Engineer: The target is a putative endonuclease from Desulfovibrionaceae.

Target sequence: MPPKPWYVYLLRCADDTLYCGISNDVPRRVETHNAGTGAKYTRSRRPVRLVASCICEDKSAALRLERHIKRLPRRKKQAALQQAAKEITPCRT

Starting minibinder: SARFVRFLLQDENGKAVLISSLAQARAFTARLKRKLASGKLSKRQRENAEHFIRMAEAMLRMYEAALAQ

In silico complex, binder last:
């Protein structure tokens, strides 16, 4: 098991576009984006808001999920990431 | 961190993200506990899993308290 889990996260930017990334410290990464020292894409589109995330067992799993999310149409990205998160936390009766 | 939790609780979308994050942390922690009980982890892996579980459970208590207010 890695010392820290990795997450795929999805941000909604000020211009209503979505940014998908991975991190092992999502709170800090969101702060970095909003400080303007994150990614080039988000720097001009601040503030950004976290709208979904999904924990992964390691970085490799996070990269695979990130790639999958990035290929989806914008309208499907949030629901797909939320569905992946639900598959980790199955519903109980 | 407490500051990130407060940031999320400022609106309904942030609250939904927090609830999902709690459920995920609980499920991931439960999986780690099952792996620890299996006896199949190395010493280093066991120490890492135990550390993560302590951190995750502390975070869960903080998040649950914030949601209860």
């Amino acid at each position: 098991m890695p010392p820290k889990p990795w997450y795929v996260y999805l941000l909604r930017c000020a211009d209503d576009t979505l940014y998908c990334g991975i991190s092992n410290d999502v709170p800090r990464r969101v702060e970095t984006h909003n400080a303007g020292t994150g990614a080039k894409y988000t720097r001009s589109r601040r503030p950004v808001r976290l709208v979904a995330s999904c924990i992964c067992e390691d970085k490799s799993a996070a990269l695979r999920l990130e790639r999958h999310i990035k290929r989806l149409p914008r309208r499907k990205k949030q629901a797909a990431l939320q569905q992946a998160a639900k598959e980790i936390t199955p519903c109980r009766t | 961190s407490a500051r990130f939790v407060r940031f999320l609780l400022q609106d309904e979308n942030g609250k939904a993200v927090l609830i999902s994050s709690l459920a995920q942390a609980r499920a991931f922690t439960a999986r780690l506990k099952r792996k620890l009980a299996s006896g199949k982890l190395s010493k280093r892996q066991r120490e890492n899993a135990e550390h993560f579980i302590r951190m995750a459970e502390a975070m869960l208590r903080m998040y649950e308290a914030a949601l209860a207010q």

Analyst: Every structure and binding outcome here comes from prediction, not measurement.

Engineer: What does S20E+F52N do to the starting binder?

Analyst: It is predicted to bind worse, so the start remains the reference. Binder F52, in helix 3, rests against target P5, while S20 in helix 2 only grazes target A85. The variant cannot be placed reliably. Losing an aromatic ring against proline is a plausible cost, but the new glutamate could also contribute.

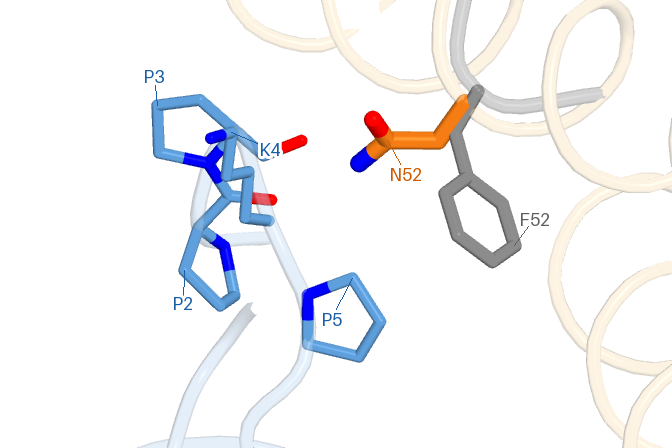
F52N is overlaid on the reference pose near target P2, P3, K4 and P5, with the old side chain gray, the new one orange and target residues blue. These views use one predicted model apiece and draw its polar contacts as dashes; some don't hold up in repeat predictions, and the text doesn't count them.

Engineer: What about A56F, also in helix 3?

Analyst: This variant is predicted to bind better and becomes the reference. Alanine makes no lasting contact, whereas phenylalanine reaches target P5 and I55. The larger ring probably covers nonpolar surface that a methyl group leaves open. The gain comes even though binder R3 loses its salt bridge to target E31.

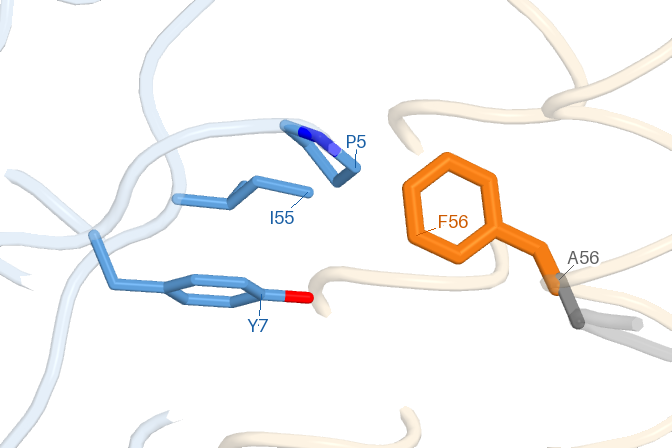
A56F is shown with target P5, Y7 and I55.

Engineer: With F56 in place, how does V17Y+N48L fare?

Analyst: Predicted binding is far worse. In the reference, binder V17 in helix 2 sits against target strand residues L50 and V51, and N48 in helix 3 meets target P3. No dependable pose emerges for the variant. Tyrosine may be too bulky for the valine's place, though its effect cannot be separated from the leucine's.

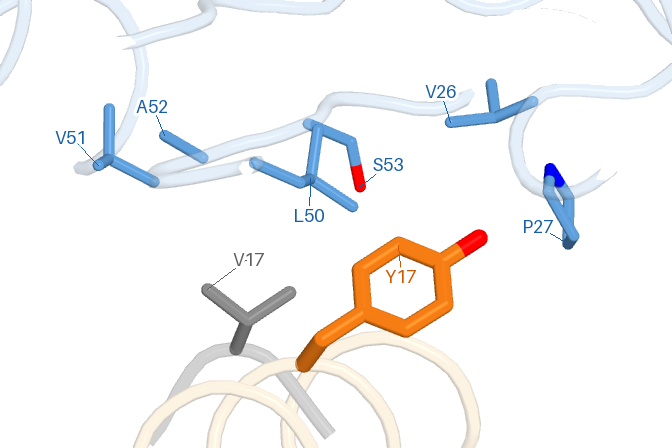
V17Y appears beside target V26, P27, L50, V51, A52 and S53.

Engineer: And F7D alone, in helix 1?

Analyst: It is predicted to bind much worse. Binder F7 has no steady partner on the target, but the aspartate lies near target E31, another negative charge. Binder F4 also trades target V30 and L50 for R28 and E31, and binder L8 picks up target P27. In this sequence context, repulsion may be disturbing how helix 1 sits.

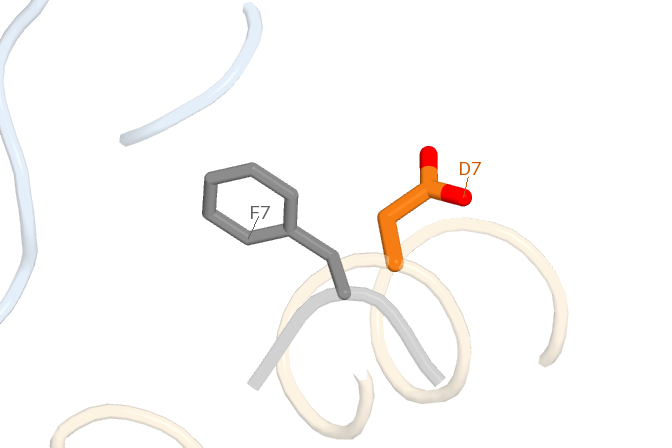
F7D is shown with no target residue near enough to draw.

Engineer: What happens with N48D+F52N?

Analyst: The pair is predicted to bind far worse. Binder N48 normally touches target P3, and F52 lies along target P3, K4 and P5. The variant's placement is uncertain, so its contacts are unknown. Small polar or charged side chains seem a poor replacement for a broad ring on this proline-rich loop.

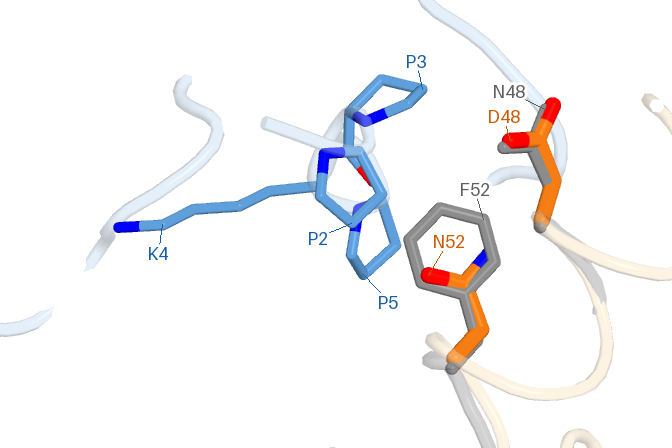
F52N and N48D are overlaid on the reference pose beside target P2, P3, K4 and P5.

Engineer: How does F4R+A27M compare?

Analyst: It is expected to bind much worse, and has no trustworthy pose. Binder F4 in helix 1 covers a nonpolar patch formed by target P27, V30 and L50, while A27 in helix 2 sits against target T89. Arginine would bring charge to that patch, and methionine may crowd the threonine. Either could be responsible.

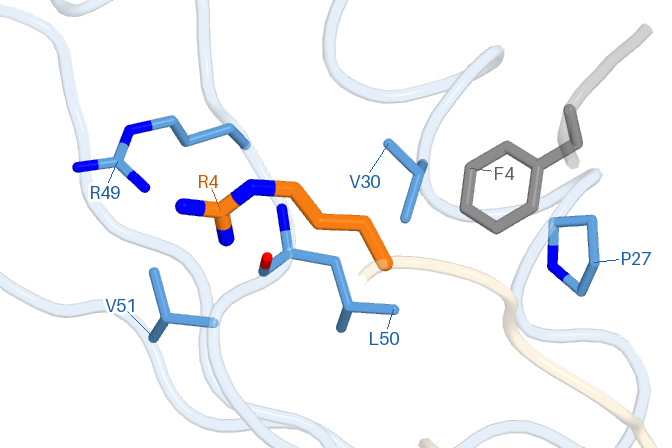
F4R is laid onto the reference pose with target P27, V30, R49, L50 and V51.

Engineer: What about F4I+F52N?

Analyst: The prediction is for far worse binding. The binder gives up one ring on target P27, V30 and L50 and another on target P3, K4 and P5, and no clear arrangement results. Isoleucine is still hydrophobic, but shorter and branched. With F52N alongside, its own cost is unknown.

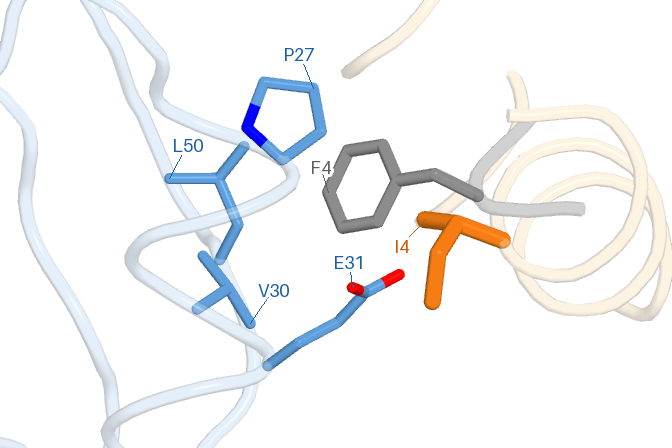
F4I is superimposed on the reference pose near target P27, V30, E31 and L50.

Engineer: And F4L+S21A?

Analyst: That variant is predicted to bind worse. Leucine at binder position 4 keeps target P27 but no longer reaches V30 or L50. In helix 2, S21A removes a faint contact with target S53. The reduced coverage suggests that position 4 needs reach as well as hydrophobicity, although neither change is isolated.

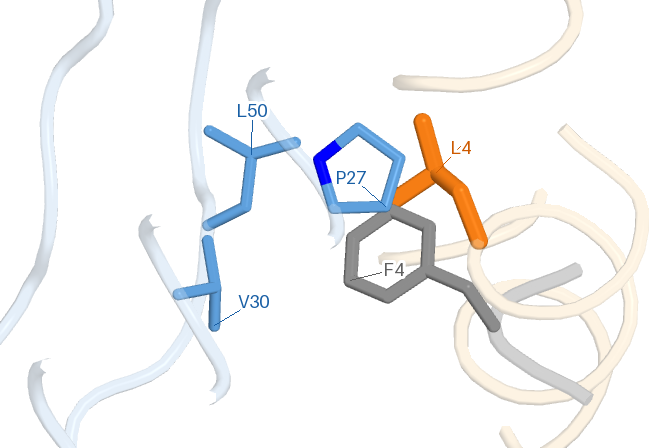
F4L is shown against target P27, V30 and L50.

Engineer: What does F28W+N48M give?

Analyst: Much worse predicted binding. Binder F28 in helix 2 lies against target I55 and E57, and binder N48 against target P3. Neither replacement can be located with confidence. Tryptophan's double ring might not fit where phenylalanine does, but methionine may share the blame.

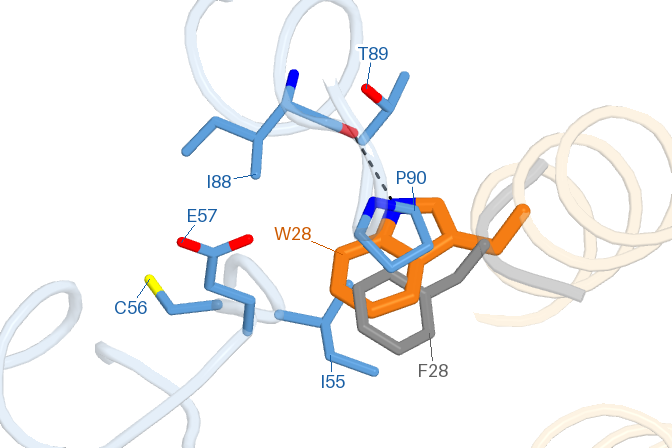
F28W appears with target I55, C56, E57, I88, T89 and P90.

Engineer: How about F28I by itself?

Analyst: It is predicted to bind worse. Isoleucine holds on to target I55 but loses the contact with E57. Binder R3 regains its salt bridge to target E31, without making up the difference. The flat phenyl ring probably spans this surface better than a compact, branched side chain.

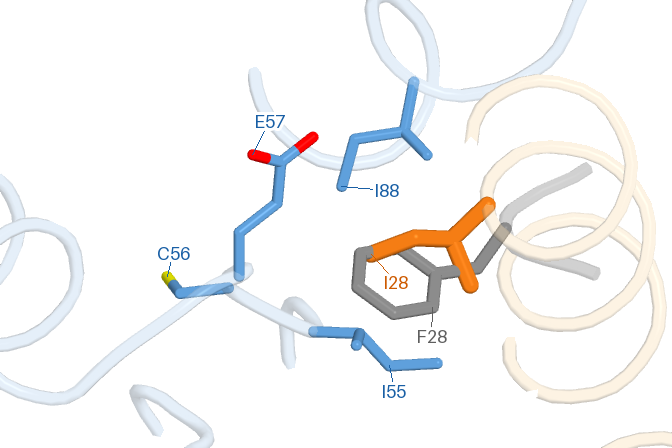
F28I is drawn with target I55, C56, E57 and I88.

Engineer: Where does V17E+F56H stand?

Analyst: It is predicted to bind far worse, with no reliable placement. Both binder positions serve nonpolar surfaces: V17 meets target L50 and V51, and F56 meets target P5 and I55. Burying glutamate means stripping water from a charge, and histidine is smaller and more polar than phenylalanine, so both changes may hurt.

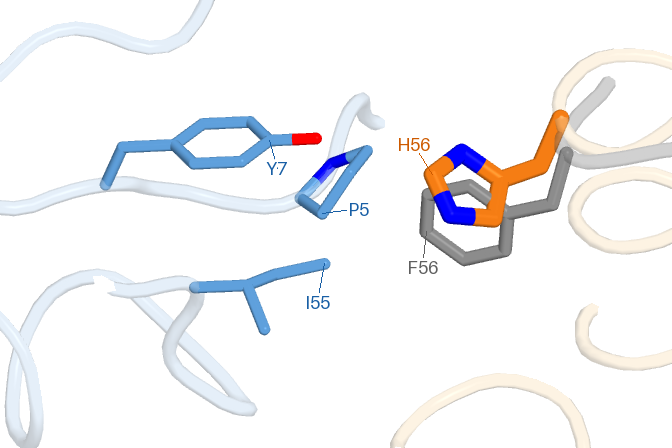
F56H is overlaid on the reference pose beside target P5, Y7 and I55.

Engineer: What about R31I+F56Y?

Analyst: Modelled binding is much worse. Tyrosine keeps the contacts with target P5 and I55 and adds a hydrogen bond to target Y7. In helix 2, isoleucine loses the light touch of binder R31 on target E57 and I88. Binder Q24 also leaves target I88, and binder F52 leaves target K4. These modest losses hardly explain so large a drop, but an added hydrogen bond evidently guarantees nothing.

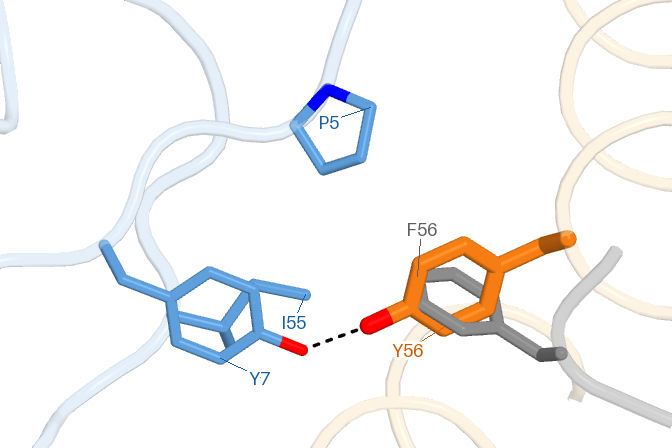
F56Y is shown with target P5, Y7 and I55.

Engineer: How does F7D+S21A+K35M+N48R do?

Analyst: It is predicted to bind better, and all four changes enter the reference. In helix 2, K35M exchanges a salt bridge to target E57 for packing against target P2 and P3. Binder R48 only skims target P2, P3 and K4, where asparagine rested on P3. Binder F28 gains target P5, and binder Q45 gains target P2 as binder H51 loses it. Neither D7 nor A21 holds a target contact.

Methionine against the prolines is an appealing explanation, but no single change can take the credit. Since F7D alone is strongly unfavorable, its effect appears to depend on the surrounding sequence.

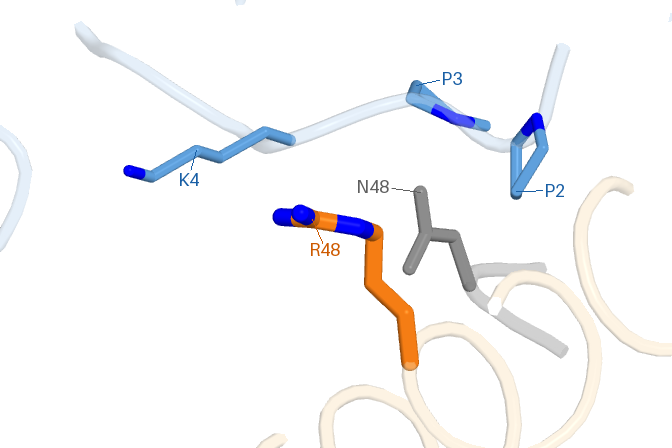
N48R appears near target P2, P3 and K4.

Engineer: From that reference, what does A16L+V17P do?

Analyst: It is predicted to bind far worse, and its pose is unresolved. Binder A16 has no regular target contact, while its neighbor V17 meets target L50 and V51. Proline lacks a backbone amide hydrogen and could distort helix 2 there, though the added bulk of leucine may matter too.

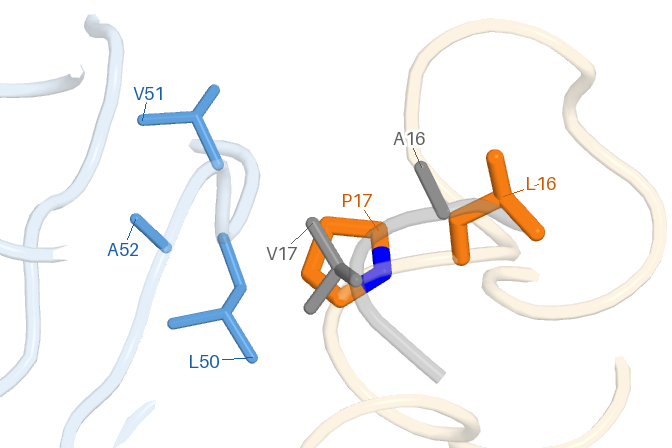
V17P and A16L are shown with target L50, V51 and A52.

Engineer: And R48N+L60A, both in helix 3?

Analyst: Predicted binding is better, making this the reference. Binder position 48 returns to asparagine and gives up arginine's glancing contacts with target P2, P3 and K4. Position 60 has no consistent target contact as either leucine or alanine. The contacts do not explain this gain.

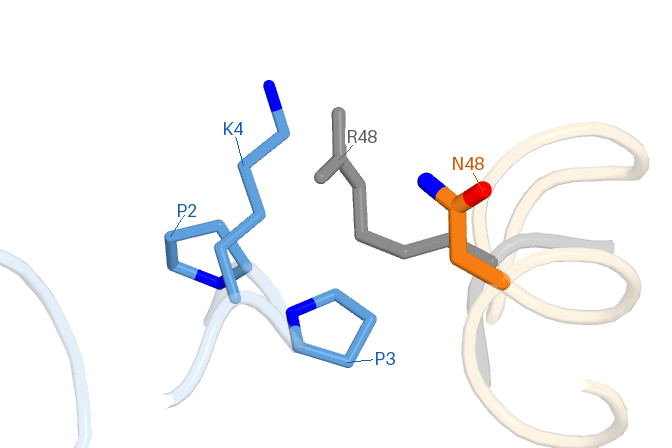
R48N is drawn beside target P2, P3 and K4.

Engineer: What does L8A do in helix 1?

Analyst: This single change is predicted to make binding far worse. Binder L8 only brushes target L50, yet the alanine variant has no convincing pose. So light a contact seems insufficient to account for that. Leucine may instead support the binder's fold or the position of helix 1.

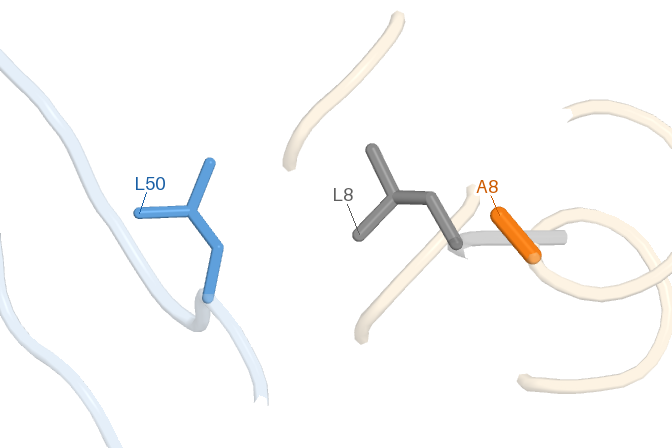
L8A is laid onto the reference pose next to target L50.

Engineer: What about A21S+T29I+F52N+F56A?

Analyst: The variant is predicted to bind much worse. Binder F52's packing on target K4 and P5 gives way to asparagine's marginal contact with P3 and P5, and F56A loses target P5 and I55. In helix 2, S21 just reaches target S53, while position 29 has no steady contact either way.

The binder also shifts: N13 loses its hydrogen bond to the backbone of target V51, Q24 leaves target I88, and F28 leaves target E57. Removing both rings around target P5 is the likeliest cause, though the four changes are not separated.

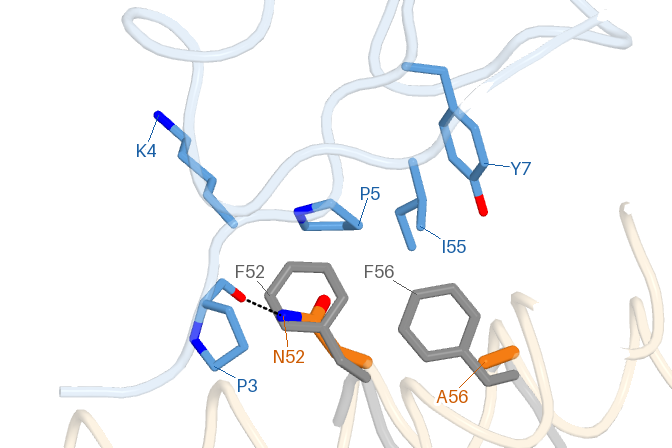
F52N and F56A appear with target P3, K4, P5, Y7 and I55.

Engineer: Which design comes out best overall?

Analyst: The reference left by R48N+L60A. Relative to the start it carries F7D+S21A+K35M+A56F+L60A, and it is predicted to bind far better, with a confidently modelled interface.

Final sequence: SARFVRDLLQDENGKAVLISALAQARAFTARLKRMLASGKLSKRQRENAEHFIRMFEAMARMYEAALAQ

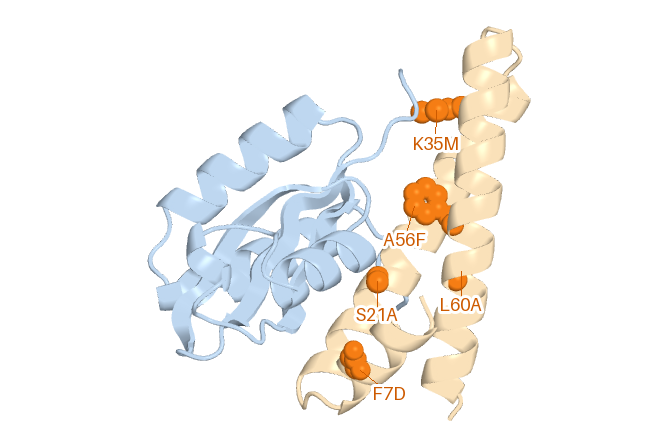
The final complex has the target in pale blue and the binder in pale orange, with side chains that differ from the start as orange spheres.

Engineer: What does this target want from a binder?

Analyst: The predictions favor well-fitted nonpolar side chains on all three helices. Binder F4 covers target P27, V30 and L50, and the compact V17 meets target L50 and V51. Binder F28, F52 and F56 gather around target P5, with F28 and F56 also reaching target I55. Single changes support phenylalanine at 28 and 56 and leucine at 8, while the evidence for 4, 17 and 52 comes from combined changes.

Polar contacts accompany that packing in the best model. Binder N13 hydrogen-bonds to the backbone of target V51, and binder Q24 to that of target S53 and I55. Binder D11 and R31 form salt bridges with target R49 and E57, respectively.

The predictions argue against shrinking the interface rings or L8, and against putting charged or polar groups on the nonpolar patches. Variants with tryptophan at 28, or tyrosine or proline at 17, also fare poorly. Negative charge near target E31 calls for caution, since binder D7 is tolerated only alongside other changes.